# Mutating an antibody Fv against a cyanobacterial DUF2949 protein

The target was a DUF2949 domain-containing protein from Cyanophyceae, possibly a single domain of it. The site was a mostly helical surface, with exposed hydrophobic side chains alongside polar and charged ones.

Target sequence: MTSPLLSRLVSFVQTEFGVSNEEVATAFHHHDSATQLPMILWQYGFITTPQLDALFAWLERARFRSVEG

Starting Fv: VH: QVQLVQSGAEVKKPGASVKVSCKAFGYTFTGYIIHWVRQAPGQGLEWVGWIYIGEDFMNYAQKFQGRVTMTRDTSISTAYMELSRLRSDDTAVYYCARHEFGKYYEDIWGQGTMVTVSS VL: DIQMTQSPSSVSASVGDRVTIACRASESVSNFLNWYQQRPGKAPQLLIYAASTLQSGVPSRFSGSGSGTDFTLTINSLQPEDFATYYCQQILYHPPTFGGGTKLEIK

A model of the two together, with the target as the first chain:
Amino acid sequence: MTSPLLSRLVSFVQTEFGVSNEEVATAFHHHDSATQLPMILWQYGFITTPQLDALFAWLERARFRSVEG
Amino acid sequence: QVQLVQSGAEVKKPGASVKVSCKAFGYTFTGYIIHWVRQAPGQGLEWVGWIYIGEDFMNYAQKFQGRVTMTRDTSISTAYMELSRLRSDDTAVYYCARHEFGKYYEDIWGQGTMVTVSS
Amino acid sequence: DIQMTQSPSSVSASVGDRVTIACRASESVSNFLNWYQQRPGKAPQLLIYAASTLQSGVPSRFSGSGSGTDFTLTINSLQPEDFATYYCQQILYHPPTFGGGTKLEIK
């Protein structure tokens, strides 16, 4: 997962699922958080399985977003 | 026609590793999650982990952290589970099972792969 | 982990009987509860998802009910092919967990 996409992912889960700053910080202590953040959020119980599936749908769409001009 | 076909039975010694394959037929592989579930002889079902095929995301049950690796090769529609540092209580049938994105169940299961760990 | 407790662990019944199997979650799983059937020597097969929705191709004699922590699987008019072990599963939270199973033996 690229660094710009990772930042957008963090913004998305906080805005849409209400994941707190403390929960994000907890997830980032995990040694593979940069590559596995969605699964780590789920593992810690910060998001449910339906929220994880919505996040996967969001990631698929985010990869199709083009850089403006 | 939709099916998951797993690799054949394995006999291993303690301390070895095993890699089980799960080949998908009849559907678009990258749109799904593959679960791995095991069943020791005479026992119930135990979740080992899963891999989201499209993004190569994976997560494992706590007891398998550090010993299991789940991977996939989308060019041949195949998922893999590798379990290292085998011990006798890893003896089980290992199943792969398909989870459709946006659904919350495993609708298609592989036939299972018996892994026997004995000295 | 959310513990899934099934009861009974085994039951013996006759063809035509009504059988009810219980599954209890240690905390609420809403309706994210599935039932699987496993015939001897075979892989599990999905019967019911979302607590009460029958999978395509599953006979109407199977039904599921419940929400939250208490769930039931009911088989009306038991048939010889229903000889199997039945597992409930929650999939709302990590890790997905299965009940211990209920072995149904046909007399």

All structures and binding effects here were computed, not measured. Binder residues carry HC or LC for the heavy or light chain, and unprefixed residues belong to the target. Numbering runs sequentially along each chain, and "the parent" means the best design going into a round.

## Round 1: HC N59F

HC N59, in CDR-H2, lay against target M39 and W42 and hydrogen-bonded to Q43. The model suggested that phenylalanine left recognition about the same, so the parent stayed. The ring lost the hydrogen bond but reached L52 and F56, while HC W50 gave up M39 and L52. The gains and losses probably cancelled.

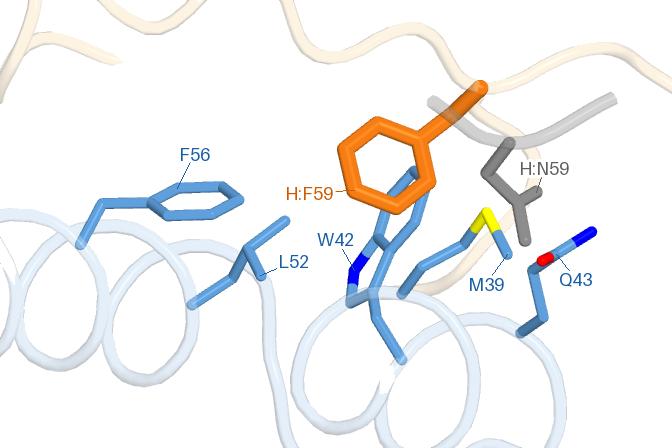
HC N59F near target M39, W42 and Q43, with the old side chain gray, the new one orange and target residues blue. Throughout, dashed lines are the polar contacts of just the one model drawn; the discussion ignores those that don't recur across predictions.

## Round 2: HC M58L/LC H94Q

HC M58 in CDR-H2 bonded to Q36 through its backbone, and LC H94 in CDR-L3 rested on W42 and Q43. Predicted binding went sharply down, and the pair was dropped. No reliable pose emerged, so contacts could not explain the loss or assign it to either mutation.

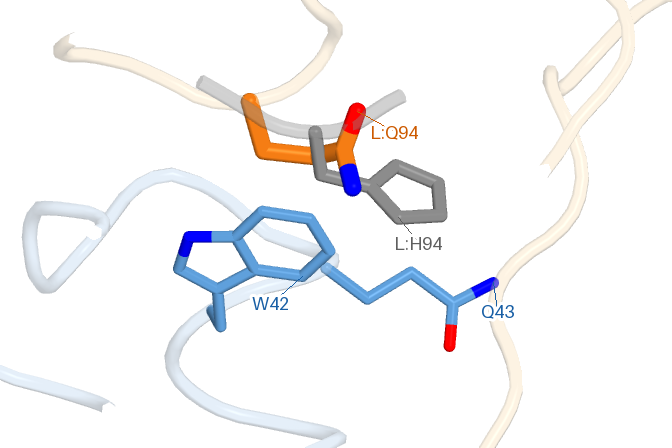
LC H94Q beside target W42 and Q43.

## Round 3: LC L92Q

LC L92 in CDR-L3 touched T48 and P50 and made backbone hydrogen bonds to T49. For the glutamine variant, modelled binding strength persisted, and the parent was retained. The P50 contact went, but the backbone bonds survived, suggesting that the main chain did much of the work here.

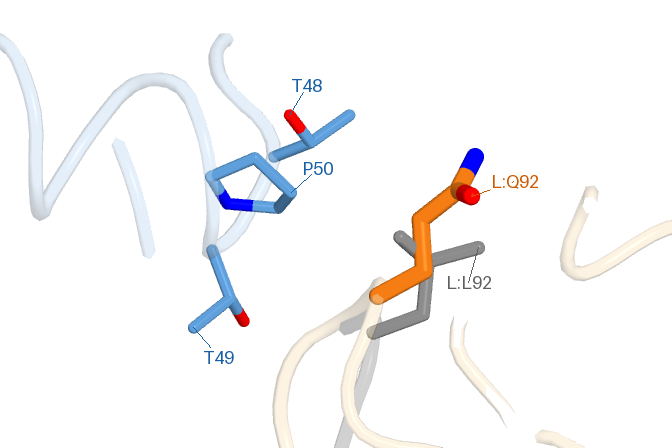
LC L92Q with target T48, T49 and P50.

## Round 4: HC F101I/LC H94G

HC F101 in CDR-H3 covered D53 and F56, while LC H94 met W42 and Q43. Computed binding was essentially unaltered, and neither mutation was kept. Isoleucine held both contacts, whereas glycine only grazed its neighbours. A new backbone bond from HC G102 to D53 may have compensated.

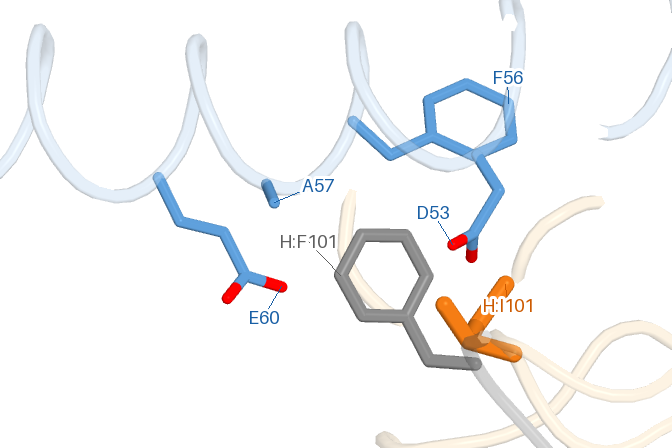
HC F101I against target D53 and F56.

## Round 5: HC E55L/HC Y104F

HC E55 in CDR-H2 formed a salt bridge with R63, and HC Y104 in CDR-H3 sat on T49, P50 and D53. With both mutations, the binder was expected to bind more tightly, and it became the parent.

Leucine traded the salt bridge for packing against F56 and E60, phenylalanine kept the tyrosine's contacts, and the HC G102 backbone bonded to D53. Burying nonpolar surface can be worth more than an exposed ion pair, though neither mutation was tested alone.

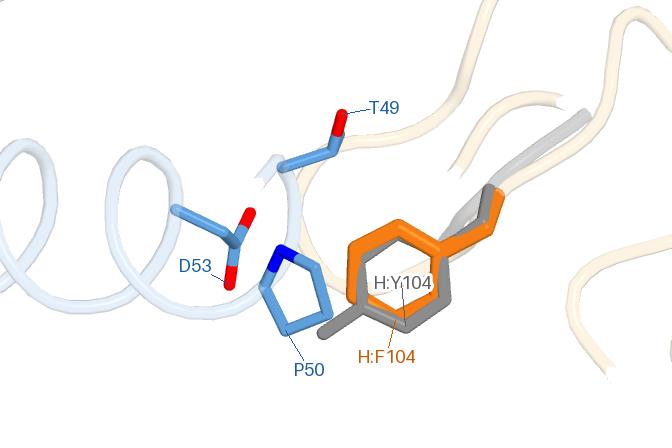
HC Y104F over target T49, P50 and D53.

## Round 6: HC G54V/LC H94D

HC G54 in CDR-H2 had no stable target contact, while LC H94 leaned on W42 and Q43. The model suggested that the pair severely hindered recognition, and it was discarded. The complex could not be placed with confidence. A carboxylate beside tryptophan might have been costly, as might a branched residue replacing a flexible glycine.

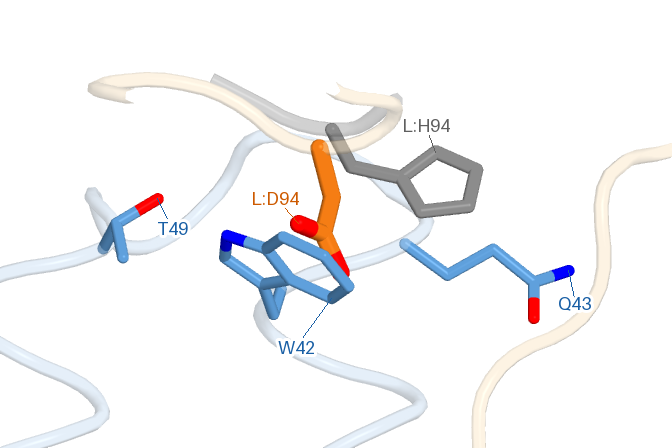
LC H94D, laid onto the parent's pose, near target W42, Q43 and T49.

## Round 7: HC W50N/HC N59I

Both CDR-H2 residues contacted M39 and W42, with HC W50 also reaching L52 and HC N59 bonding to Q43. Predicted binding fell far below the parent, which stayed. There was no dependable pose, but removing a large ring and a hydrogen bond together plausibly undermined this patch.

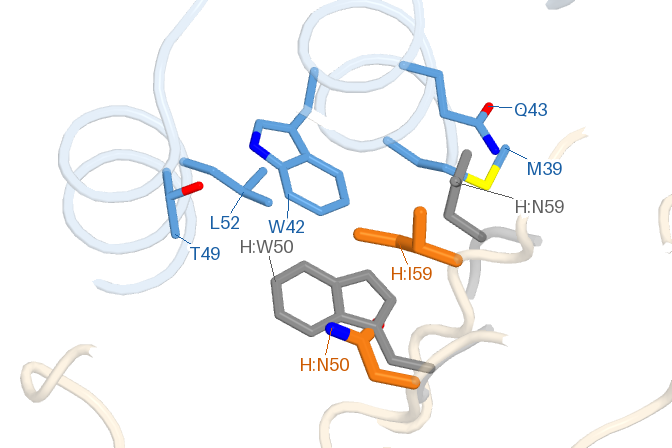
HC W50N/HC N59I around target M39, W42, Q43 and L52.

## Round 8: HC F57I

HC F57 in CDR-H2 nestled among Q36, P38, M39, F56 and L59. For the isoleucine variant, modelled binding strength shrank, so it was set aside. Isoleucine kept M39 and F56 and picked up T35 but lost the rest, probably because it could not span the surface as a flat ring did.

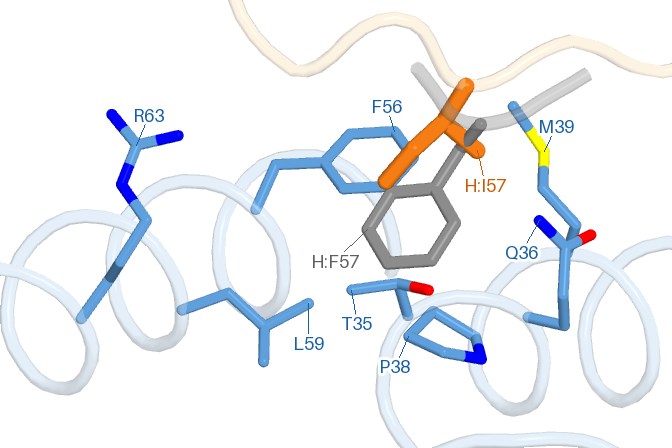
HC F57I among target T35, P38, M39, F56 and L59.

## Round 9: HC L55R/HC F104L

HC L55 touched F56 and E60, and HC F104 covered T49, P50 and D53. Computed binding was much weaker, and the pair was rejected. No trustworthy pose was available. Arginine may have been repelled by nearby R63, and leucine may have covered less than the ring it replaced.

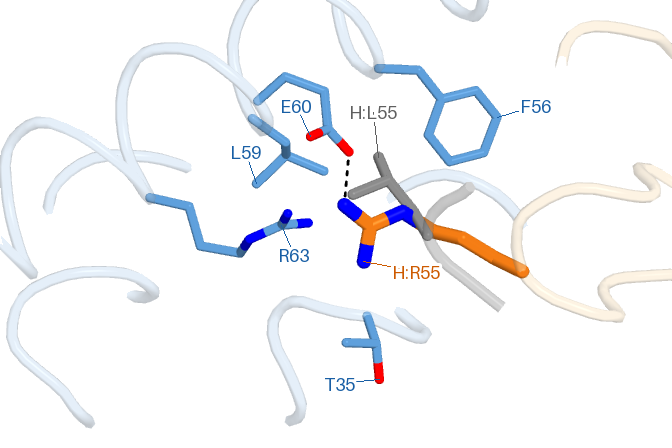
HC L55R near target F56, E60 and R63.

## Round 10: HC F57Y

This mutation added a hydroxyl to the ring contacting Q36, P38, M39, F56 and L59. The binder was expected to bind about as tightly, and the parent stood. Tyrosine preserved all those contacts, supporting the idea that the aromatic ring was what mattered.

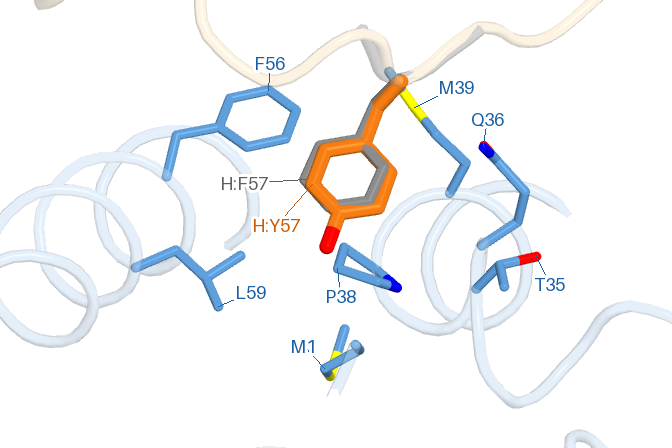
HC F57Y among target Q36, P38, M39, F56 and L59.

## Round 11: HC F101V/LC L92T

In this parent, HC F101 touched D53, F56 and A57, while LC L92 lay against T48 and P50. Predicted binding went down, and neither mutation was carried forward. Valine lost A57, and threonine kept only the backbone bonds to T49. Trimming both side chains likely removed too much packing.

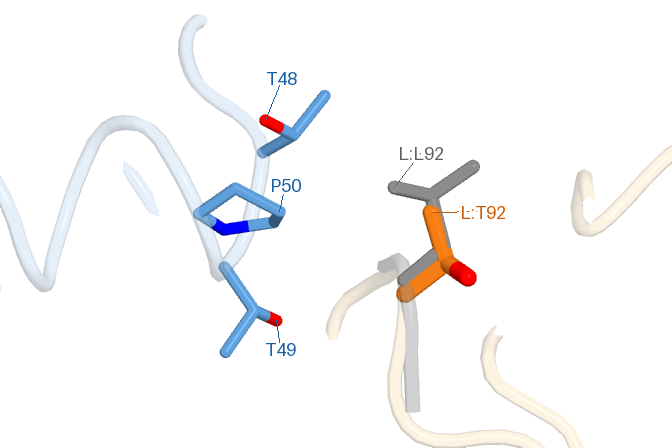
LC L92T beside target T48, T49 and P50.

## Round 12: HC N59V/LC H94K

HC N59 and LC H94 both engaged W42 and Q43, the former also touching M39. Modelled binding strength shrank drastically, leaving the parent in place. Without a credible pose the cause remained uncertain, though the pair altered the same patch from both chains.

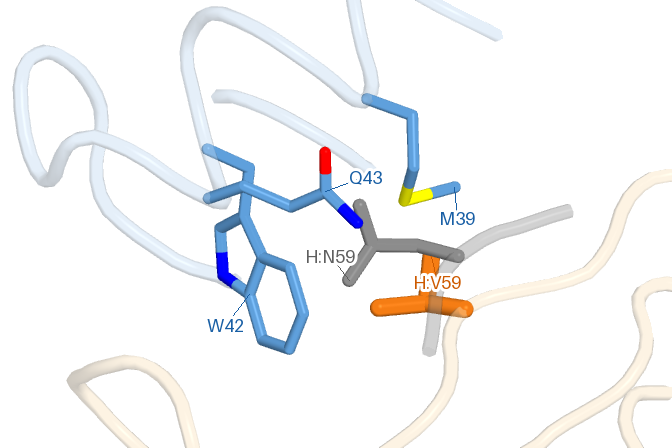
HC N59V with target M39, W42 and Q43.

## Round 13: LC H94V

Here the histidine against W42 and Q43 was replaced alone. The model suggested that valine greatly hindered recognition, and it was dropped. No reliable pose was found. Since glycine had been tolerated in round 4, albeit with a second mutation, a poorly fitting side chain seemed a likelier cause than the loss of histidine's contacts.

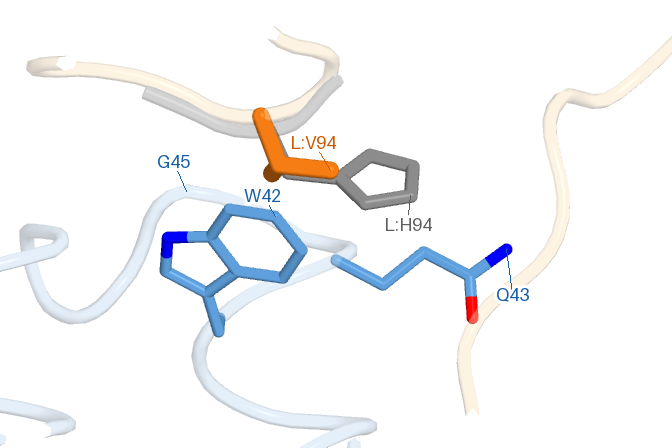
LC H94V near target W42, Q43 and G45.

## Round 14: HC W50M

HC W50 pressed against M39, W42 and L52. Computed binding with methionine was about unaltered, so tryptophan stayed. Methionine held M39 and W42 but not L52, and HC L55 lost F56. A flexible hydrophobic side chain apparently sufficed.

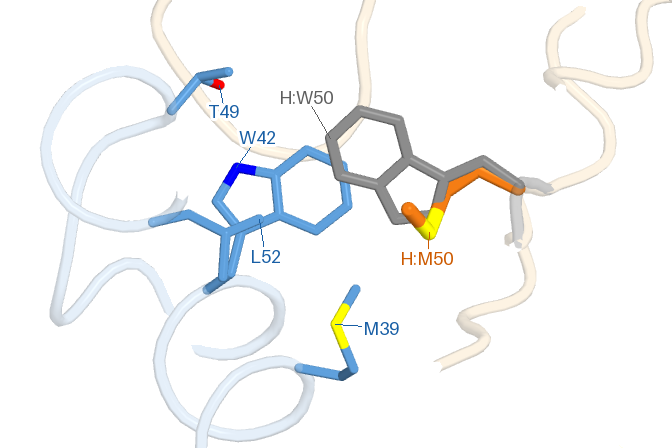
HC W50M against target M39, W42 and L52.

## Round 15: HC G54N/LC F32Y

HC G54 lacked a steady partner, and LC F32 in CDR-L1 rested on P50. With this pair, the binder was expected to bind more tightly, and both mutations entered the parent. Asparagine formed a hydrogen bond to E60, while tyrosine kept P50. The new bond was a plausible reason, but the two contributions were not separated.

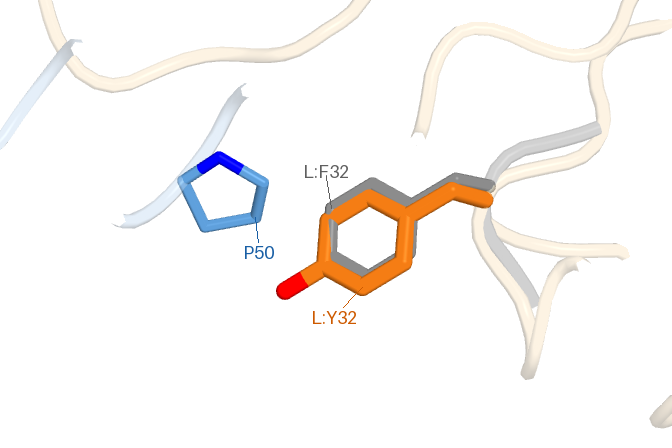
LC F32Y beside target P50.

## Round 16: HC F57L/HC F104Y

HC F57 spanned Q36, P38, M39, F56 and L59, and HC F104 lay over T49, P50 and D53. The variant showed a loss in predicted affinity and was not kept. Leucine reached only T35 and F56, while the restored tyrosine hydrogen-bonded to D53. As in round 8, losing the HC F57 ring probably hurt, though tyrosine may have contributed.

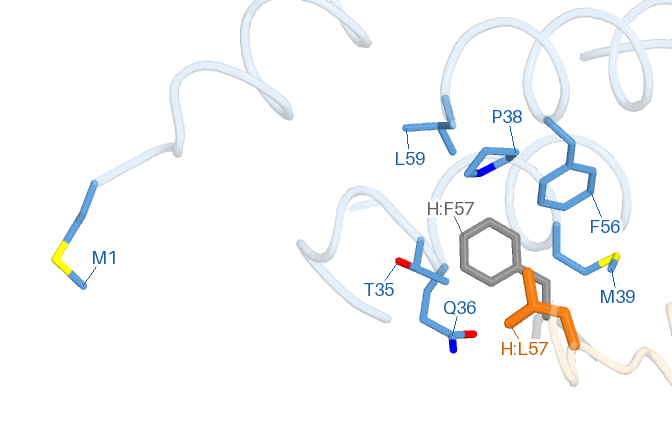
HC F57L among target T35, P38, M39 and F56.

## Round 17: LC Y93R

LC Y93 in CDR-L3 touched only T48. The model suggested that arginine enhanced recognition, and this variant became the parent. Arginine merely brushed W42, G45, T48 and T49, which did not explain the gain. Elsewhere, the HC D56 backbone bonded to Q36 and HC F57 reached M1, so the Fv may have settled a little differently.

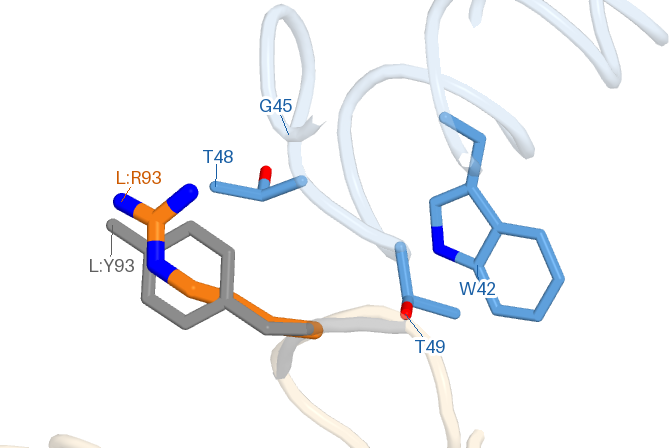
LC Y93R near target W42, G45, T48 and T49.

## Round 18: HC L55R/LC I91L

HC L55 by now contacted F56, L59, E60 and R63, and LC I91 in CDR-L3 made a backbone bond to T49. The variant showed a large loss in predicted affinity and was rejected. LC L91 kept its bond, but HC R55 sat close to R63, and HC F57 lost M1 and Q36. Charge repulsion would fit both this result and round 9, although HC L55R was never tested alone.

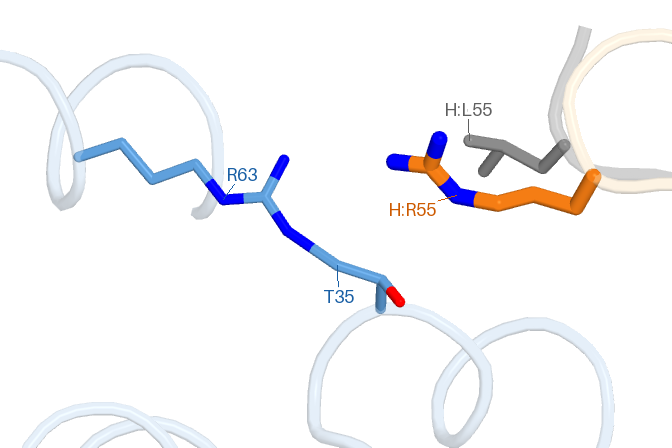
HC L55R near target T35 and R63, with the parent laid onto the new pose.

## The resulting design

The best design came from round 17 and carried HC G54N/HC E55L/HC Y104F/LC F32Y/LC Y93R. Its predicted binding ranked far above the start, and its interface was modelled with confidence.

Final Fv: VH: QVQLVQSGAEVKKPGASVKVSCKAFGYTFTGYIIHWVRQAPGQGLEWVGWIYINLDFMNYAQKFQGRVTMTRDTSISTAYMELSRLRSDDTAVYYCARHEFGKFYEDIWGQGTMVTVSS VL: DIQMTQSPSSVSASVGDRVTIACRASESVSNYLNWYQQRPGKAPQLLIYAASTLQSGVPSRFSGSGSGTDFTLTINSLQPEDFATYYCQQILRHPPTFGGGTKLEIK

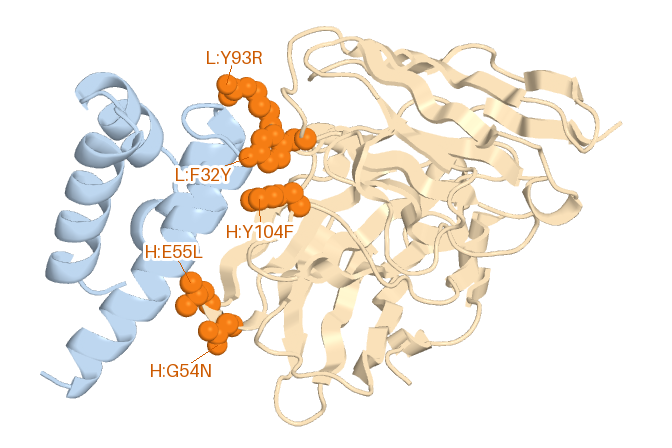
The whole complex, with the target pale blue, the binder pale orange and side chains that differ from the start as orange spheres.

## What this target wants from a binder

The predictions favored broad hydrophobic coverage of M39, W42 and F56, largely from CDR-H2. HC 57 did best with phenylalanine or tyrosine, HC 50 accepted tryptophan or methionine, and HC 59 accepted asparagine or phenylalanine. Near E60 they favored asparagine at HC 54 and leucine at HC 55, which arrived alongside LC Y32 and HC F104 respectively, both rings resting on P50. HC 101 suited a bulky hydrophobe over D53 and F56.

In CDR-L3, the favored arrangement had backbone bonds from LC 91 and LC 92 to T49, arginine at LC 93, and histidine at LC 94 against W42 and Q43.

The predictions argued against aliphatic residues at HC 57 and valine at LC 94. On evidence from pairs only, they also disfavored arginine at HC 55 beside R63, glutamine or charged residues at LC 94, beta-branched residues at HC 59, asparagine at HC 50, and shrinking HC 101 and LC 92 together.